Biochemist: What surface does this nanobody cover on its target, a DUF1320 domain-containing protein?

The target sequence is: MTDRKYLPTLSELVDRLSIVQLKEVFISDHKEEYAQEISDIVHDIDAILSDENIILDGNTIRAIIVLSQMNLHIWHNESNYRKGIKDGNNLELTHGLNGIRNTAKNKIQETAGGRKDYKIDCLAAEFKDWDISWSA

The starting binder is: QVQLVETGGGLVQPGGSLKLSCAASGSIRDIVEVGWYRQAPGKQRELVATMSSNGGTYSEDSVKGRFTISRDNAKNTVYLQMNSLKPEDTAVYYCNALVFLEEPVDYWGQGTQVTVSS

A model of the two together, with the target as the first chain:
């Protein structure tokens, strides 16, 4: 087995999983490589859940859904951004989507027994009234 | 890293045709969209056409029906067939690749000049 000098956290693996899942669906080539990468990520997620006795509750599942939706929005917004270049670019949309994505990552890590990345707390909530009721 | 090399530009008369090529090399696995942009003197760079990794295409209205984007996956090359060229199509044409690793990243070619003049 290869020694790993840095191990991804649960939230980082879930984020990678959502992105590679988009690649497997939307990229016509390299399907076997994406399937293998997904299998490896799923294996490592299961290992973390087992080794740390993490129980995924409904709020964590909700955060995973939000994270996946933001990655899908980011995926498609980059194409739409290009199409809208002549109308003035919306960097605020990109920042807002990444802010919500990173807030969801923090919620996943926090609920899974975790630590917060405090630097994300204030930015995403203010974008275009896209408030998410994380405490509900 | 992704490297993009454009070829096929040149001088052509109004009504003529050109075919641009963009060869991609390097870490090309995660390219999610390719496209052609152009920049006329004194203008901002504008989108011309795109092709998603599953083959869907988009073209700007000003070139629709005249320009066609296509690809050859075996050669990792995307093409822009330009027909019925007008002086207004004069520009430097840039190839672009959108790659999604942990976040979206754009890669650009160096550009190829297209000049439509009598």
């Amino acid at each position: 087995m290869t020694d790993r000098k840095y191990l991804p956290t649960l939230s980082e693996l879930v984020d990678r999983l959502s992105i590679v899942q988009l690649k497997e669906v939307f990229i016509s080539d390299h399907k076997e490589e994406y399937a293998q990468e997904i299998s490896d990520i799923v294996h490592d997620i299961d290992a973390i859940l087992s080794d740390e006795n993490i129980i995924l509750d409904g709020n964590t599942i909700r955060a995973i859904i939000v994270l996946s939706q933001m990655n899908l929005h980011i995926w498609h917004n980059e194409s739409n951004y290009r199409k809208g270049i002549k109308d003035g670019n919306n960097l605020e949309l990109t920042h807002g989507l990444n802010g919500i994505r990173n807030t969801a990552k923090n919620k996943i890590q926090e609920t899974a027994g975790g630590r917060k990345d405090y630097k994300i707390d204030c930015l995403a909530a203010e974008f275009k009234d896209w408030d998410i009721s994380w405490s509900a | 890293q992704v490297q993009l090399v454009e070829t096929g530009g040149g001088l052509v008369q109004p009504g003529g045709s050109l075919k641009l090529s963009c060869a991609a090399s390097g870490s090309i696995r995660d390219i999610v969209e390719v496209g052609w942009y152009r920049q006329a003197p004194g203008k901002q760079r504008e989108l011309v056409a795109t092709m998603s990794s599953n083959g869907g295409t988009y073209s700007e209205d000003s070139v629709k029906g005249r320009f066609t984007i296509s690809r050859d996956n075996a050669k990792n090359t995307v093409y822009l067939q330009m027909n019925s060229l007008k002086p207004e199509d004069t520009a430097v044409y840039y190839c672009n690749a959108l790659v999604f690793l942990e976040e979206p990243v754009d890669y650009w070619g160096q550009g190829t000049q297209v000049t439509v003049s009598s």

Structural biologist: A mostly helical face, where the target's hydrophobic I19, I27, I74 and W75 lie among charged residues such as K23, E37 and R82. All structures and binding effects here are computed, not measured.

Biochemist: Each candidate is compared with the baseline, the best design so far. What does E102I in the binder's CDR3 do?

Structural biologist: E102 forms a salt bridge with target R16 and a backbone hydrogen bond to target R101. The swap leaves predicted binding about the same, so the baseline stays. Isoleucine keeps only the backbone bond, suggesting that the bridge is dispensable.

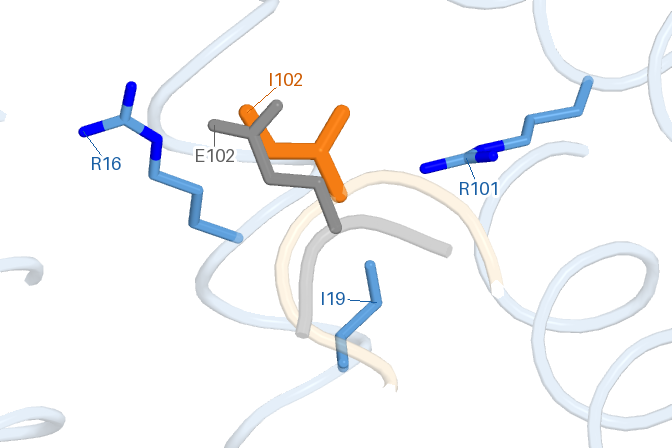
E102I near target R16, I19 and R101, with the old side chain gray, the new one orange and target residues blue. Here and below, any dashes link polar atoms that lie close in one sampled model; the description keeps to bonds found in a majority of the models.

Biochemist: And Y58L in CDR2?

Structural biologist: Y58 rests against target K83. Leucine is predicted to impair binding and is dropped. No reliable pose emerges, but a broad ring may support the lysine's hydrocarbon chain better.

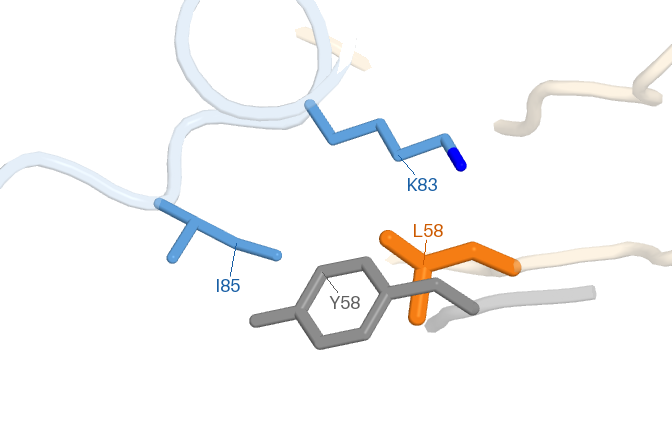
Y58L near target K83 and I85.

Biochemist: What about N96Y, F100D and E102R together in CDR3?

Structural biologist: N96 grazes target R82, and E102 contacts target R16 and R101. F100 nestles against target I19, I74 and W75, its backbone bonding to K23. The modelled interaction gets weaker, with no dependable pose. Putting a charge in that hydrophobic patch is a plausible cause, though no swap is isolated.

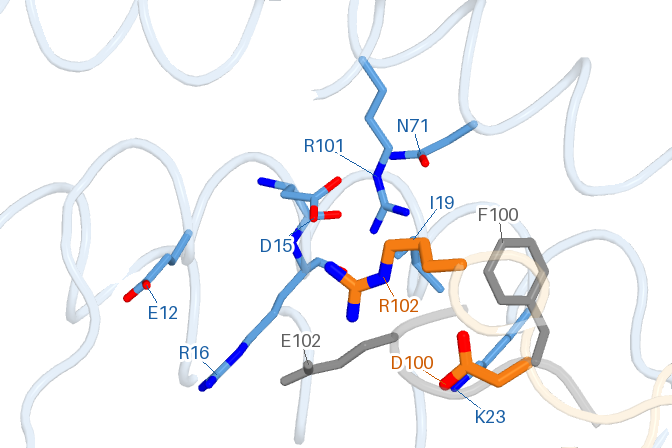
F100D and E102R laid onto the earlier pose, near target R16, I19, K23 and R101.

Biochemist: How does L101H in CDR3 fare?

Structural biologist: L101 only brushes target I19 and K23. The modelled interface holds steady, and the baseline stays. Histidine makes the same faint contacts, so this side chain probably contributes little.

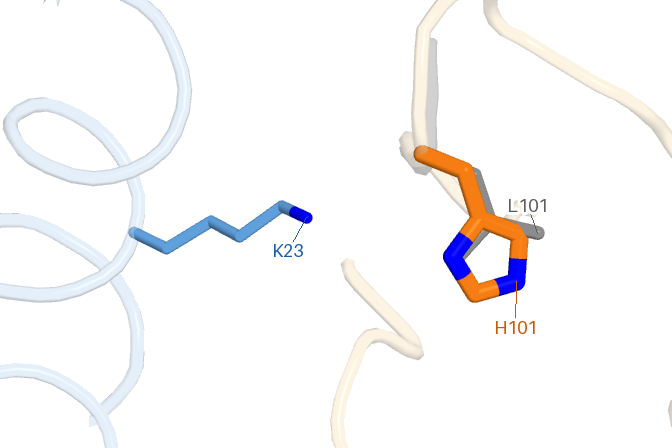
L101H near target K23.

Biochemist: What happens with S53W in CDR2?

Structural biologist: S53 touches target I27 and hydrogen-bonds to the target's F26 backbone, while its own backbone bonds to target S28. The modelled interaction gets stronger, making this candidate the baseline. Tryptophan trades those contacts for packing against target F26 and W75, and likely gains by burying aromatic surface.

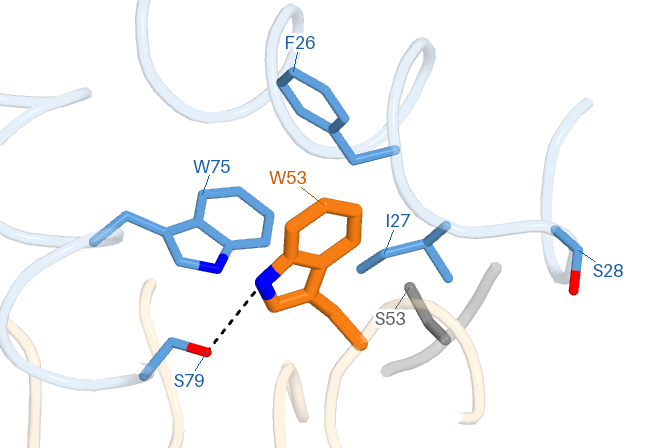
S53W near target F26, I27, S28 and W75.

Biochemist: And R29L and E33T in CDR1, with S52H in CDR2?

Structural biologist: R29 lies against the target's H30 and E33, bridges to its E37 and makes a backbone bond to its Y34. The binder's own E33 hydrogen-bonds to target S79, and S52 skims target K83. The modelled interface deteriorates sharply, leaving no trustworthy pose. Lost polar contacts could be responsible, but the swaps cannot be separated.

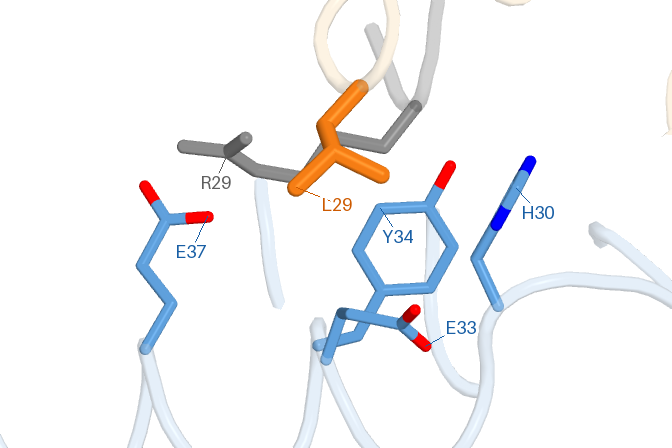
R29L near target H30, E33, Y34 and E37.

Biochemist: What about the binder swap E33K alone?

Structural biologist: The glutamate leans on target S79 as well as bonding to it. Lysine is predicted to impair binding. It still touches S79 and bonds to the target's E78 backbone, but binder L98 and D106 lose their contacts with target R82. A positive charge may be unwelcome beside that arginine.

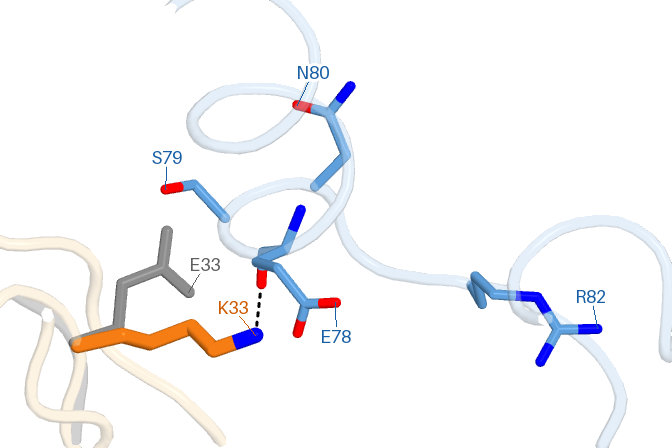
E33K near target E78, S79 and R82.

Biochemist: How about I31F, T50N and D106E, one in each CDR?

Structural biologist: I31 has marginal contact with target I27, as does T50 with target R82 and K83, while D106 forms a salt bridge with that R82. The modelled interaction gets much weaker. Each side chain grows, so crowding is possible, but there is no reliable pose to show it.

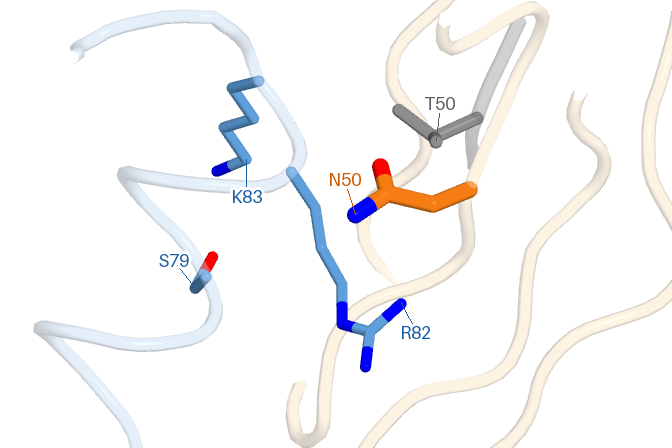
T50N near target S79, R82 and K83.

Biochemist: And R29W, L101Q and E102K?

Structural biologist: R29 and E102 bridge to target E37 and R16 respectively, while L101 grazes target I19, K23 and E37. Predicted binding hardly changes, so the baseline stays. Both bridges go, but both positions keep their backbone bonds, and Q101 stays peripheral. W29 lies against target H30 and Y34, which may compensate.

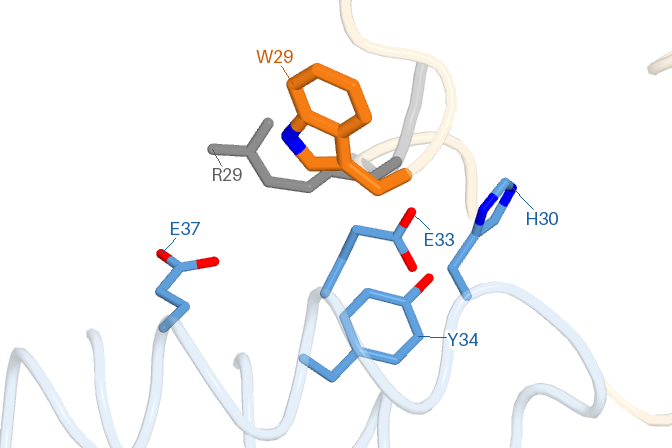
R29W near target H30, E33, Y34 and E37.

Biochemist: What does W53G do in CDR2?

Structural biologist: It removes the ring resting on target F26 and W75. The modelled interface improves, and this candidate becomes the baseline. The G53 backbone hydrogen-bonds with target S28, binder N54 gains a backbone bond with target F26, and binder R71 bonds to target S28. Tryptophan apparently offers better packing than serine, while glycine may do better still by letting the loop settle close.

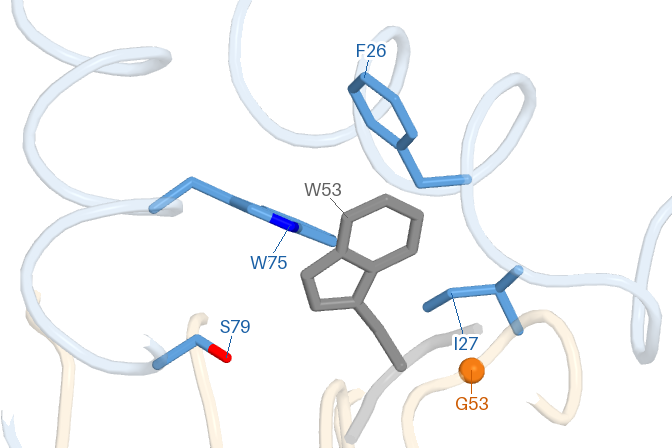
W53G near target F26, I27, W75 and S79.

Biochemist: What about L98F, L101S and P104F in CDR3?

Structural biologist: L98 sits against target E78 and R82, P104 against target I74 and E78, and L101 brushes target I19 and K23. The modelled interaction is about as strong, so nothing carries forward. F98 and S101 keep the old contacts, while F104 holds only I74, which binder F100 loses. The larger rings seem to find no extra surface here.

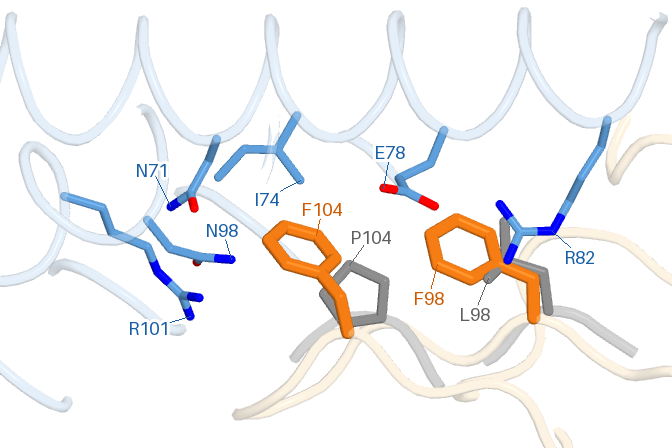
L98F and P104F near target I74, E78 and R82.

Biochemist: And D30T in CDR1?

Structural biologist: D30 forms a salt bridge with target K23. This swap is predicted to impair binding severely, and no convincing pose remains. Threonine cannot supply the charge, so that pairing is probably an anchor.

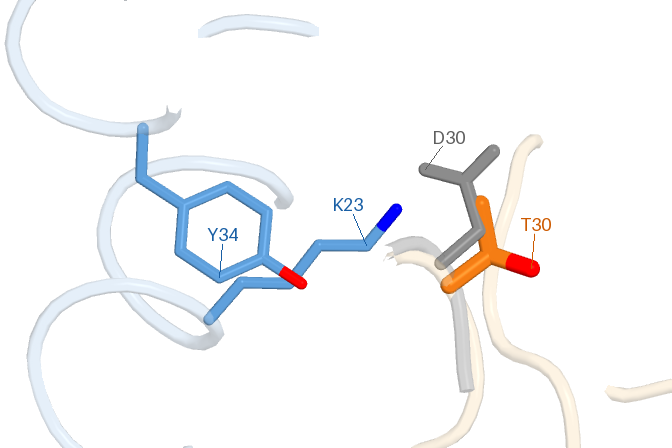
D30T near target K23 and Y34.

Biochemist: How does E103T in CDR3 compare with the baseline?

Structural biologist: E103 forms a salt bridge with target R101. Predicted binding is essentially unchanged, and the swap is not kept. Threonine scarcely reaches the arginine, suggesting that this bridge adds little.

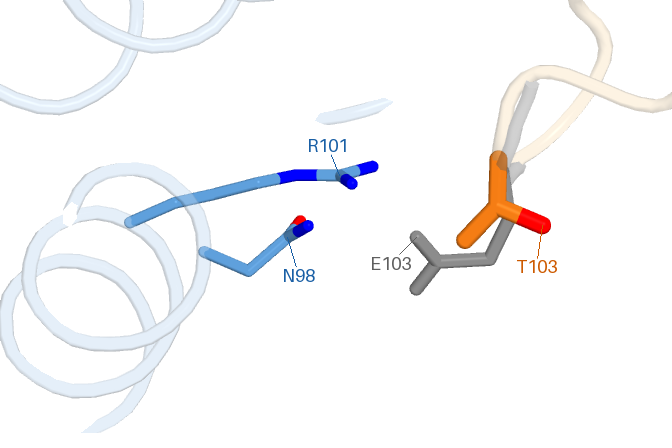
E103T near target N98 and R101.

Biochemist: What if the binder takes E33D, L98F and P104F together?

Structural biologist: E33 bonds to target S79, L98 meets target E78 and R82, and P104 meets target I74 and E78. The modelled interaction gets stronger, giving a new baseline. D33 rests against target R82, F98 keeps leucine's partners, and F104 spans target I74, T94 and N98. Binder T50 also gains a bond to the target's R82 backbone. The same rings brought no gain alongside E33 and S101, so their fit probably depends on context.

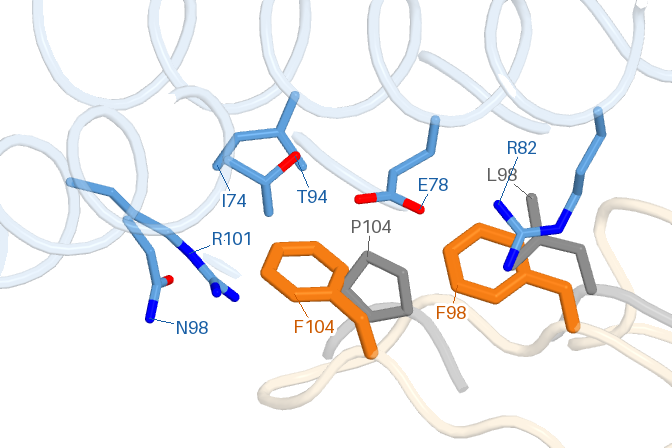
L98F and P104F near target I74, E78, R82, T94 and N98.

Biochemist: And G53S, F100Y and E102R?

Structural biologist: G53 and E102 make backbone bonds to target S28 and R101 respectively, and F100 sits among target I19, N71, I74 and W75. The modelled interface deteriorates greatly. S53 loses the backbone-to-backbone bond, Y100 bonds to target N71 but leaves I74, and R102 approaches the like-charged target R16. Binder F104 also slips off target T94 and N98. Any of these could contribute.

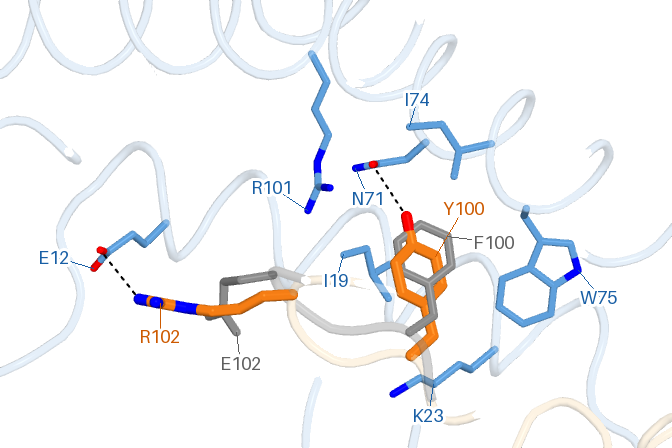
F100Y and E102R near target I19, N71, I74, W75 and R101.

Biochemist: What does D33G do in CDR1?

Structural biologist: D33 lies against target R82. Predicted binding stays level, and the baseline stands. Glycine makes no lasting contact, while binder F104 picks up target W75 and E78. The aspartate itself therefore seems unnecessary.

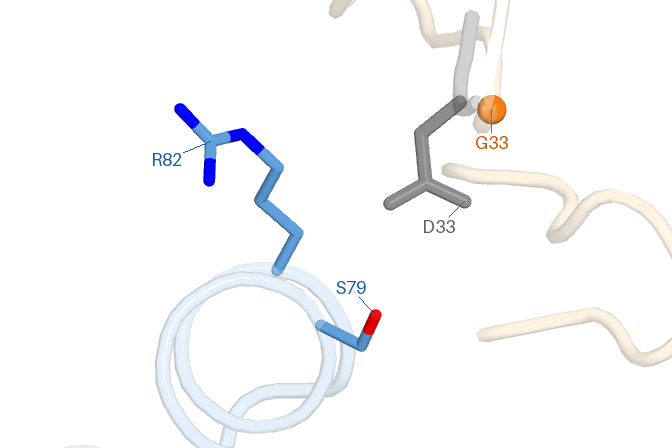
D33G near target S79 and R82.

Biochemist: Which candidate is best overall?

Structural biologist: The one carrying E33D, S53G, L98F and P104F relative to the start: QVQLVETGGGLVQPGGSLKLSCAASGSIRDIVDVGWYRQAPGKQRELVATMSGNGGTYSEDSVKGRFTISRDNAKNTVYLQMNSLKPEDTAVYYCNAFVFLEEFVDYWGQGTQVTVSS

It is predicted to bind far better than the starting design, with moderate confidence in the modelled interface.

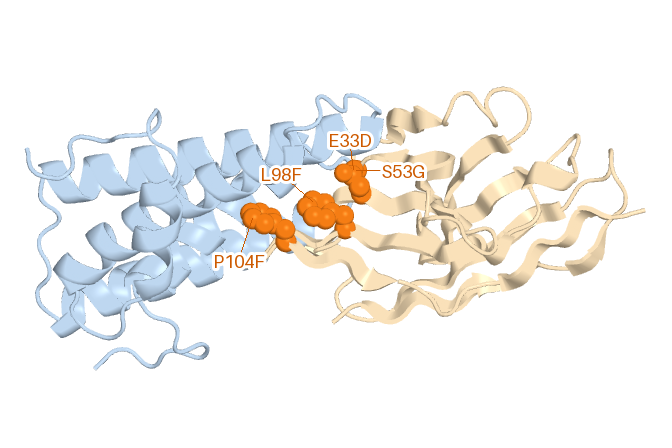
The final complex, with the target pale blue, the binder pale orange and side chains that differ from the start as orange spheres.

Biochemist: So what does this target want from a binder?

Structural biologist: The predictions favor aspartate at binder position 30 for target K23, glycine at 53 for backbone bonding with target S28, and tyrosine at 58 against target K83. They favor keeping F100 on the hydrophobic patch and D106 beside target R82, though neither is changed alone. F98 and F104 are favored in combination with a small residue at 33, aspartate or glycine.

Binder positions 101 to 103 tolerate several side chains, although both candidates with arginine at 102 fare worse. The predictions argue against lysine at 33, leucine at 58 and, less certainly, added polarity at 100. Above all, they warn against losing the negative charge that faces target K23.